# Reshaping a nanobody interface against a PriCT-2 domain protein

The target was a PriCT-2 domain-containing protein from Alistipes ihumii, and the sequence used may represent just one domain of it. Its binding site was a largely helical surface that mixed hydrophobic and charged side chains.

Target sequence: MMYTDEISNEIRDASFLPKKKITEHKTMNPEYCFSLVETLVDELRKRKANIAENRSDRYAIGCSLASELKERGRAFFHTVSSLSAKYDARKCNRQYDRCLIHCDRYTLDTFFRYCKEAWLRW

Starting nanobody (VHH) sequence: QVQLVESGGGLVQAGGSLRLSCAASGSISGINVMGWYRQAPGKERELVAAIFFNGKEYYADSVKGRFTISRDNAKNTVYLQMNSLKPEDTAVYYCNFDQLPTGPSDDLFLDYWGKGTPVTVSS

Folding the sequences together gives this model.
């Protein structure tokens, strides 16, 4: 057994260094990542936890989902975005299209951080 | 604080079966995933199977149809039933528990590992 943390990703999103190792190990398995995200999105929906209210948060979440899930993350992005009264399906699609192109500096860690903050408020 | 204790490993002939168990101590609630990883000598640790708090299951392609993961929430225990075992299943099997913390921690996930239980499948 060996677990040695990769520190690098905390610098970009503040203090998530221990989680990069876990994320790297699990994000290398696409079906595991899909299942984990599906589970979290379902929990957000059940609790009506709107984590994508402002534009910057919504864009970061979209890019995070696109970075790992690519086109498979679109439906999740719609579900998360739909918890806001500002939701517009056509605009959401255009936002995700941009995320697919511009997500190269993101990982799923961003999405997980938003879920954790929402979870702390439950 | 969660501690994991695996059992059920050993030596078995090809075609045989083993059932791995992993008992977790401590408070387990909220968003979590229990799972099994394995590592053969000189190879990377790989995910074998996982079961999410909502009951959703994941299996690596190499074990689908042969392995079954389950959990007993009353005992905080996860099981891996391994049937039709093959020599390529030989590895140390590690229990993993991954939890999204509810406290003020900066950690994104709290990740716990067992010490591993060796499984050897002879031909």
């Amino acid at each position: 057994m060996m677990y040695t943390d990769e520190i690098s990703n905390e610098i970009r999103d503040a203090s998530f260094l221990p989680k990069k190792k876990i994320t790297e190990h699990k994000t290398m398995n696409p079906e595991y990542c899909f299942s984990l995200v599906e589970t979290l999105v379902d929990e957000l929906r059940k609790r009506k936890a709107n984590i994508a209210e402002n534009r910057s948060d919504r864009y970061a979440i979209g890019c995070s989902l696109a970075s790992e899930l690519k086109e498979r993350g679109r439906a999740f992005f719609h579900t998360v975005s739909s918890l806001s009264a500002k939701y517009d399906a056509r605009k959401c699609n255009r936002q995700y299209d941009r995320c697919l192109i511009h997500c190269d500096r993101y990982t799923l860690d961003t999405f997980f951080r938003y879920c954790k903050e929402a979870w702390l408020r439950w | 604080q969660v501690q994991l204790v695996e059992s059920g490993g050993g030596l078995v002939q090809a075609g045989g079966s083993l059932r791995l168990s992993c008992a977790a101590s401590g408070s387990i609630s909220g968003i979590n995933v229990m799972g099994w990883y394995r590592q053969a000598p000189g190879k990377e640790r790989e995910l074998v199977a996982a079961i999410f708090f909502n009951g959703k299951e994941y299996y690596a392609d190499s074990v689908k149809g042969r392995f079954t993961i389950s959990r007993d929430n009353a005992k905080n225990t996860v099981y891996l039933q391994m049937n039709s075992l093959k020599p390529e299943d030989t590895a140390v099997y590690y229990c993993n528990f991954d939890q999204l913390p509810t406290g003020p921690s900066d950690d994104l996930f709290l990740d716990y590992w067992g010490k591993g239980t060796p499984v050897t499948v002879s031909s």

All structures and binding effects described here were computed, not measured. Residues are numbered sequentially along each chain, without an antibody numbering scheme.

In the starting model, binder residues V33, L47, A50 and F52 gathered around target Y32. The binder's CDR2 loop lay along the target from N29 to E43, CDR1 reached target L40, E43 and W119, and CDR3 met a second helical stretch, from target D109 to W119. Each candidate was made from the incumbent, the best design so far, and compared with it.

## CDR3 and the surface around target Y32

The first candidate carried F109E in CDR3, and its predicted effect was strongly negative. Binder F109 had rested against target F112, whereas the glutamate variant could not be placed reliably. The substitution probably exchanged a useful aromatic contact for a charge that was costly to remove from water.

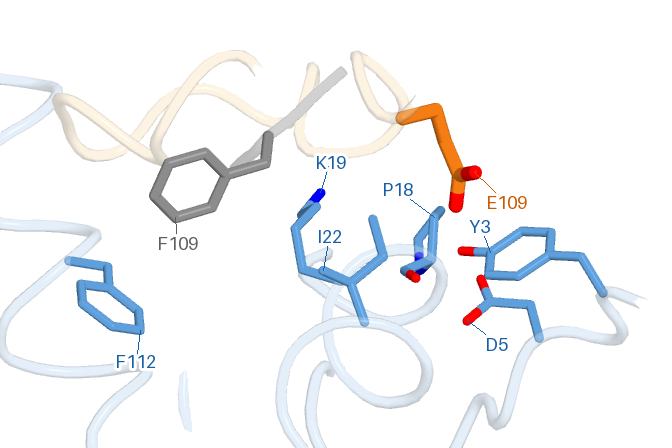
The F109E substitution, with the old side chain in gray, the new one in orange, and target residues including K19, I22 and F112 in blue. Each close-up shows one of several predicted models, with close polar atoms joined by dashes; the description keeps to bonds found in a majority of the models.

Two prolines in CDR3, D98P/L108P, were expected to hurt. Binder D98 had only grazed target I22 and Y32, while binder L108 had lain against target D109, F112 and R113. No dependable pose emerged afterwards. Proline restricts the backbone and removes its amide hydrogen, so either substitution could have distorted the loop.

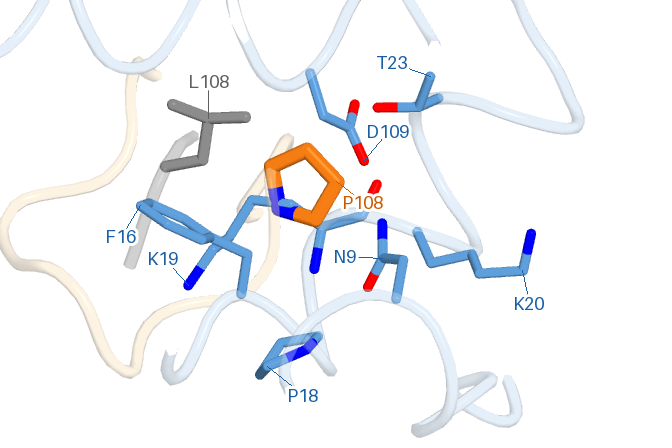
L108P overlaid on the earlier pose, near target P18, K19 and D109.

A50V, in CDR2, was expected to give a weaker binder. The alanine had sat against target Y32, and with valine the binding arrangement became uncertain. Valine is also hydrophobic but branches close to the backbone, which suggests that this spot had little room for extra bulk.

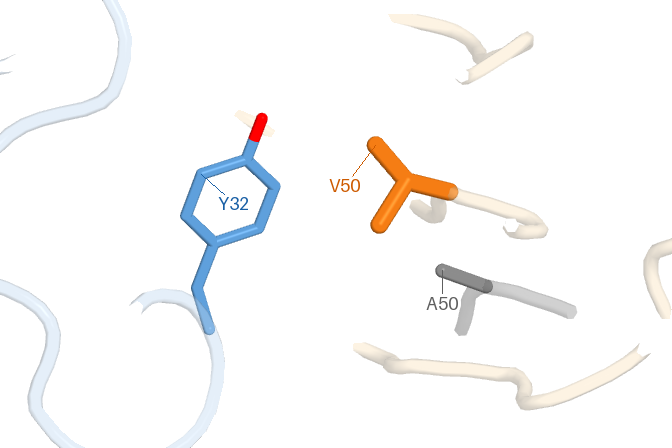
A50V beside target Y32.

For the CDR3 pair S105D/L108Y, the predicted effect was strongly negative. Binder S105 had formed a backbone hydrogen bond with target K116, next to the patch covered by binder L108. The new side chains could not be located with confidence. Tyrosine may have been too large for the leucine's place, although the added aspartate could also have been responsible.

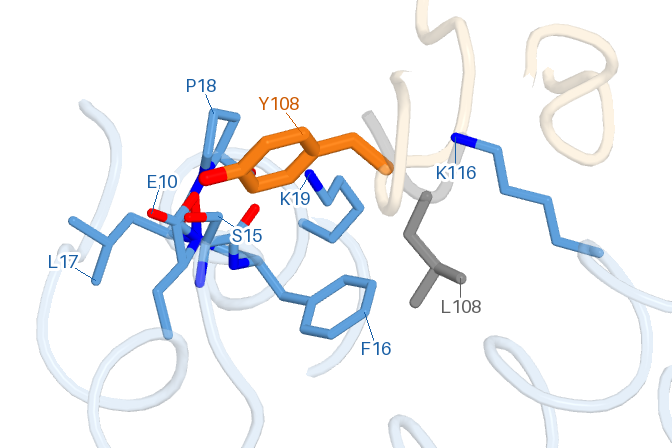
L108Y superimposed on the earlier pose, with target F16, P18, K19 and K116.

The candidate with L100I/L108D was expected to be a much weaker binder. Both CDR3 leucines had touched the target, L100 at target K116, and the variant had no trustworthy pose. An aspartate at binder position 108 would offer less nonpolar surface and might repel target D109, but its effect could not be separated from that of the isoleucine.

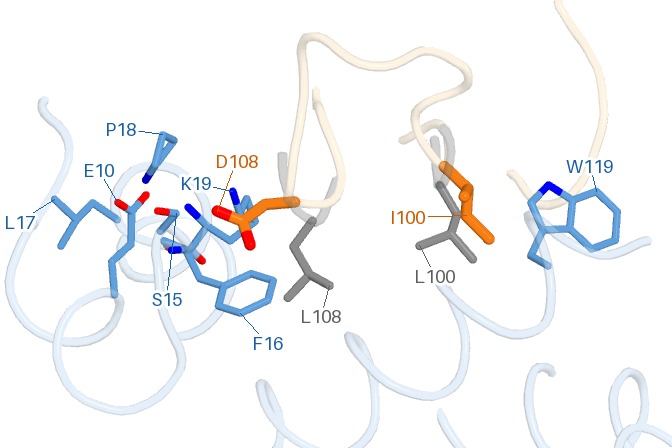
L100I/L108D on the earlier pose, with target F16, P18, K19 and W119.

In CDR2, F52M/Y58S was expected to hurt considerably. Binder F52 had spanned target Y32, S35, L36 and T39, while binder Y58 had hydrogen-bonded to target N29 and leaned on target E31. The model could not settle on a placement without the two rings. A flexible methionine and a short serine probably could not replace their broad surfaces.

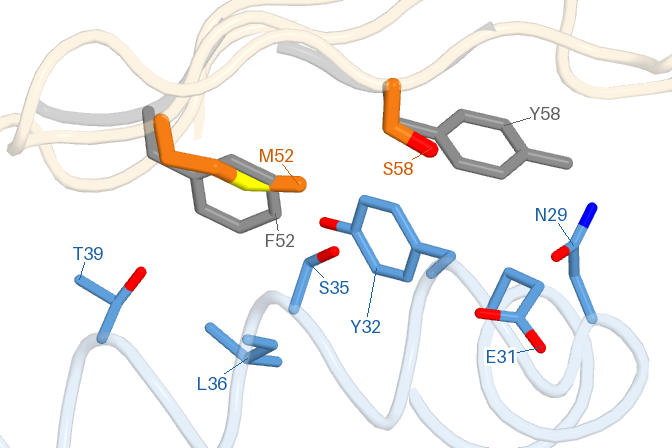
F52M/Y58S laid onto the earlier pose, facing target N29, E31, Y32, S35, L36 and T39.

S105A/L108R, back in CDR3, had a strongly negative predicted effect. With no reliable pose, the fate of the earlier contacts along target D109 to K116 was unknown. Arginine might pair with target D109, but it would also bring positive charge near target R113 and K116. Every change to binder L108 so far had come with a partner, so the case for leucine remained circumstantial.

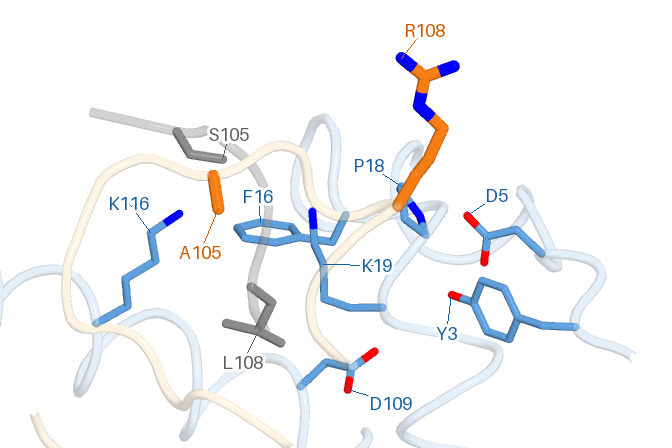
S105A/L108R overlaid on the earlier pose, near target K19, D109 and K116.

The CDR3 candidate L100F/P101G was expected to be a much stronger binder, and it became the incumbent. Where leucine had met only target K116, phenylalanine reached target L40, C115, K116 and W119. Binder position 101 made only glancing contact before and after. Elsewhere, binder S29 met target W119, and target K26 gained a contact with binder Y37 and a salt bridge with binder D111, while binder S105 lost its backbone hydrogen bond. The ring plausibly filled a hydrophobic space between the helical stretches, though glycine's flexibility may have contributed.

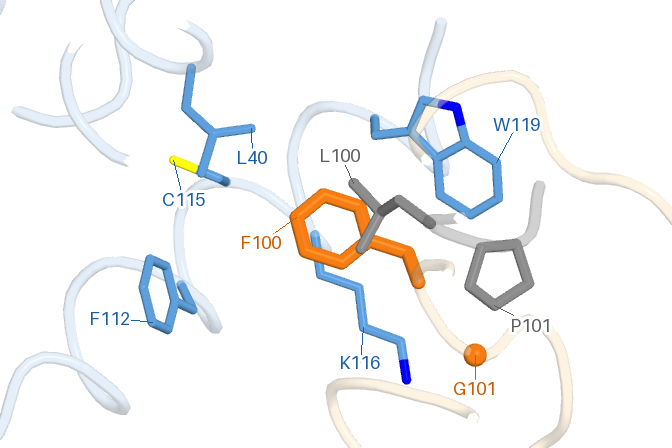
L100F/P101G with target L40, F112, C115, K116 and W119.

## The loops facing target T39 and W119

Adding A50S/N54D to CDR2 was expected to hurt badly. Binder A50 had contacted target Y32 and binder N54 had contacted target T39, but the variant's position was unresolved. Serine would put a polar group against an aromatic ring, and aspartate would bring negative charge near target D42. Either could have accounted for the result.

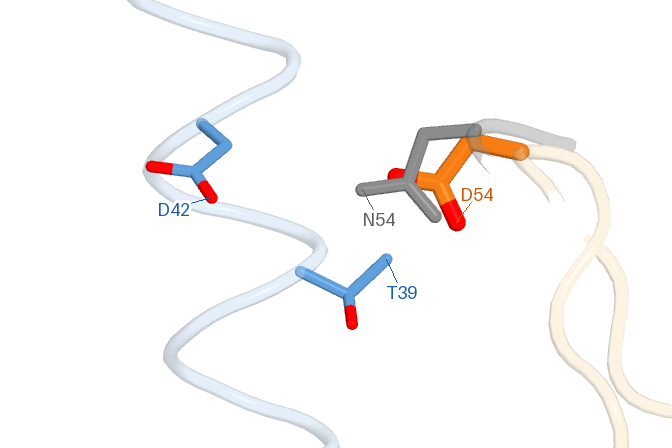
N54D next to target T39 and D42.

The predicted effect of N54H/N96Y was strongly negative. In CDR2, histidine kept the asparagine's contact with target T39. At the base of CDR3, however, binder N96 had hydrogen-bonded to target K26, and tyrosine merely brushed target K26 and Y32. Framework residue Y37 of the binder also lost touch with that lysine. The contacts pointed toward disruption around target K26, without clearing the histidine.

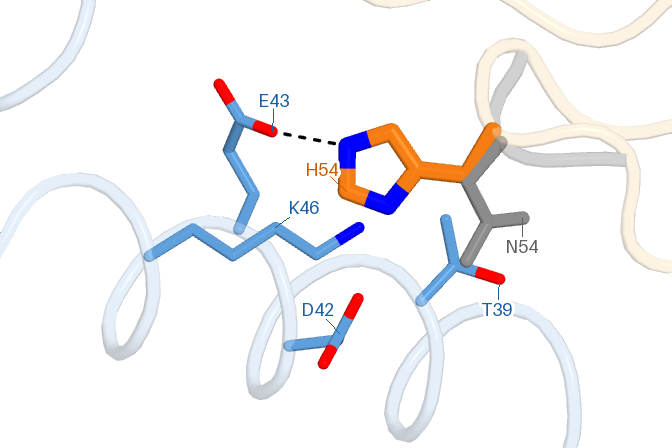
N54H among target T39, D42, E43 and K46.

N32I, in CDR1, was expected to help greatly and was carried forward. The asparagine had made no consistent contact, whereas isoleucine settled against target W119. The pose shifted: binder F53 also reached that tryptophan, binder S29 and I31 left it, and binder D106 gained a backbone hydrogen bond with target R113. A nonpolar side chain probably suited the broad indole ring better than an amide did, and this single substitution was enough to reorganize the contacts around it.

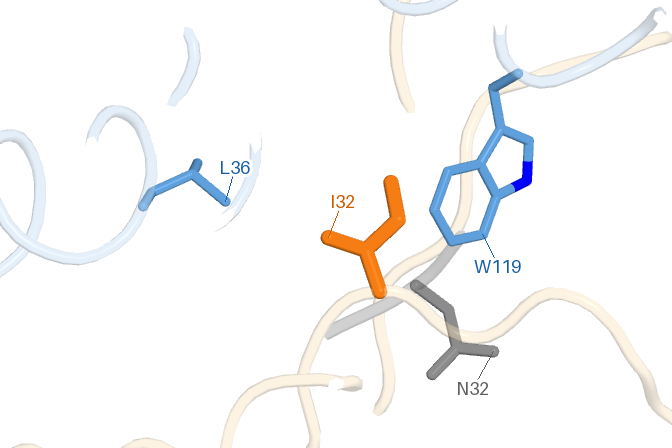
N32I with target L36 and W119.

With L108W alone, the candidate was expected to be a much weaker binder. Tryptophan retained the leucine's contacts with target D109, R113 and K116 but lost target F112. Binder I32 also parted from target W119, and binder F53 from target L40. Hydrogen bonds appeared at binder N54 and G103, while one disappeared at binder G101. This isolated change supported the earlier suspicion that leucine's size and shape mattered, since even another hydrophobic residue did not replace it.

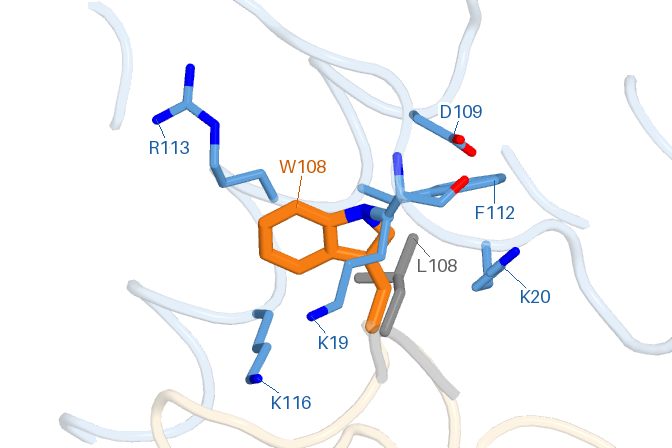
L108W beside target D109, F112, R113 and K116.

The CDR2 substitutions F52R/F53Y had a large negative predicted effect. Binder F52 had covered the patch around target Y32, and binder F53 had touched target T39, L40, E43 and W119. The nanobody now took a different pose, with arginine against target I101 and H102 and salt-bridged to target D104, while tyrosine found no lasting partner. A salt bridge on another surface was apparently poor compensation for the original aromatic packing.

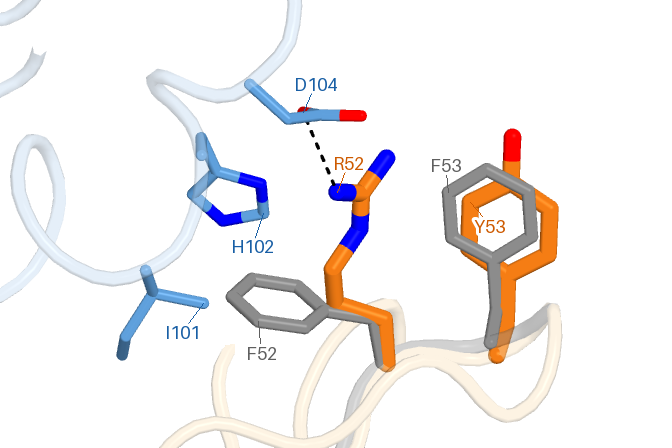
F52R/F53Y near target I101, H102 and D104, with the old binder laid onto the new pose.

## Target K26, the hydrophobic patch and the rim

On its own, D98P was expected to hurt severely. In this incumbent, binder D98 formed a salt bridge with target K26, whereas proline only skimmed target Y32. The pose moved, separating binder F52 from target T39 and binder F53 from target L40 and W119, despite new contacts at binder I32 and N54. Both the lost charge and a stiffer backbone may have mattered. A residue that had scarcely met the target at the start had acquired a role as the design changed.

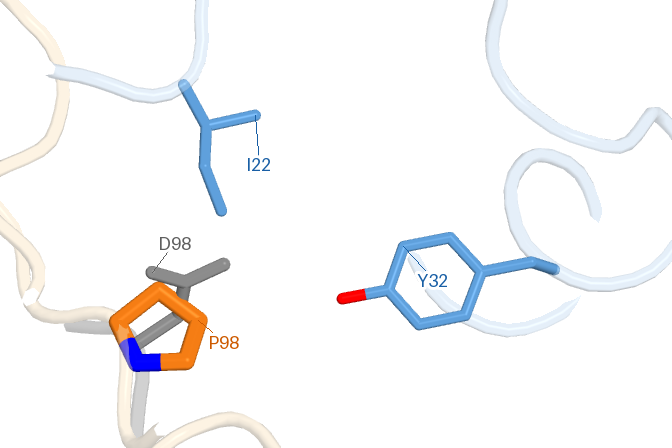
D98P near target I22 and Y32, with the old binder superimposed on the new pose.

The CDR3 reversion F100L was expected to yield a weaker binder. Leucine kept only target K116, giving up target L40, C115 and W119. As the pose shifted, binder F53 lost much of its packing, although binder N54 and S105 gained hydrogen bonds. Because binder G101 stayed in place, this comparison indicated that the phenylalanine had value of its own, probably through its longer reach.

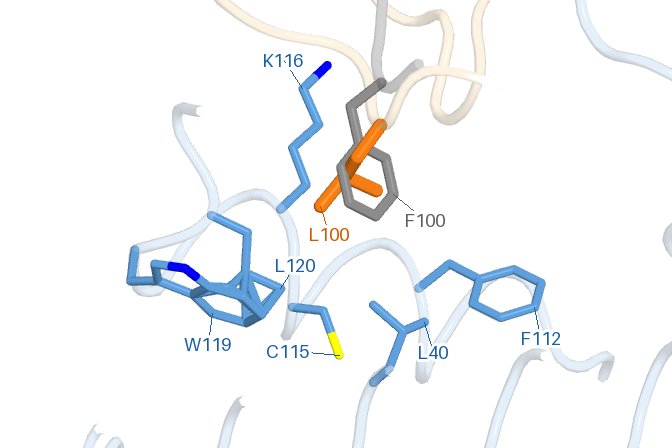
F100L amid target L40, F112, C115, K116, W119 and L120.

For F53L/G103R, spanning CDR2 and CDR3, the predicted effect was positive, and this candidate became the incumbent. Leucine held on to target E43 and W119 while releasing target T39 and L40. Binder G103 had lacked a stable contact, but arginine formed a salt bridge with target E6 and a backbone hydrogen bond with target K116.

In the adjusted pose, binder I32 reached target L40, and binder N54 hydrogen-bonded to target T39 and D42. Binder K56 left target S35, and backbone hydrogen bonds from binder G101 to target K116 and from binder D106 to target R113 disappeared. The new charge pair was a plausible source of the gain, but neither substitution was tested alone.

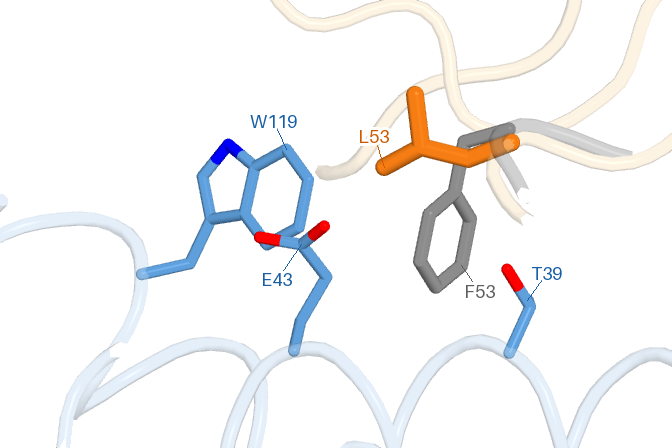
F53L with target T39, E43 and W119, with the old binder overlaid on the new pose.

G30P/L110P, in CDR1 and CDR3, was expected to hurt. Proline at binder position 30 turned a faint touch on target W119 into fuller packing, while binder position 110 had no regular contact in either form. The pose shifted, bringing binder I32 to target T39 and binder T102 to target F112 and K116. In exchange, binder L53 left target W119, binder N54 lost its backbone hydrogen bond with target T39, and binder K56 no longer lay against target E38. The prolines may have constrained the loops at the expense of CDR2's fit.

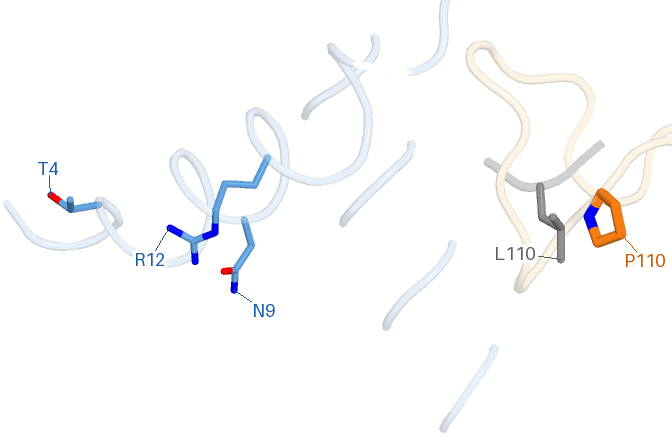
L110P with target T4, N9 and R12.

## The whole interface

The best design combined N32I/F53L/L100F/P101G/G103R. It had a confidently modelled interface and was expected to be a much stronger binder than the starting nanobody.

Final sequence: QVQLVESGGGLVQAGGSLRLSCAASGSISGIIVMGWYRQAPGKERELVAAIFLNGKEYYADSVKGRFTISRDNAKNTVYLQMNSLKPEDTAVYYCNFDQFGTRPSDDLFLDYWGKGTPVTVSS

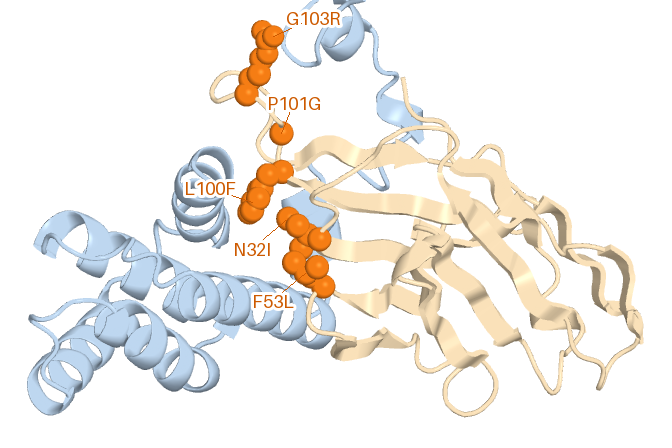
The final complex, with the target in pale blue, the binder in pale orange and the side chains that differ from the start as orange spheres.

The predictions favored well-fitted hydrophobic side chains around target L40, F112 and W119. The clearest evidence, from single substitutions, supported isoleucine at binder position 32, phenylalanine at 100 and 109, and leucine at 108. Around target Y32, they favored a small alanine at binder position 50. The aromatic binder residues F52 and Y58 also appeared worth keeping, although they were changed only in paired substitutions.

Around that core, the favored design matched the target's charges, pairing binder D98 with target K26, binder K56 with target E38 and binder R103 with target E6. Binder N54 supplied neutral hydrogen bonding beside target T39 and D42, and CDR3 made backbone hydrogen bonds with target K116.

The predictions disfavored candidates that put charge at binder positions 52, 108 or 109, added bulk at 50 or 108, or introduced prolines at the loop positions tried. Several candidates gained hydrogen bonds and were still expected to be weaker binders, so a new contact had to be weighed against the packing it displaced.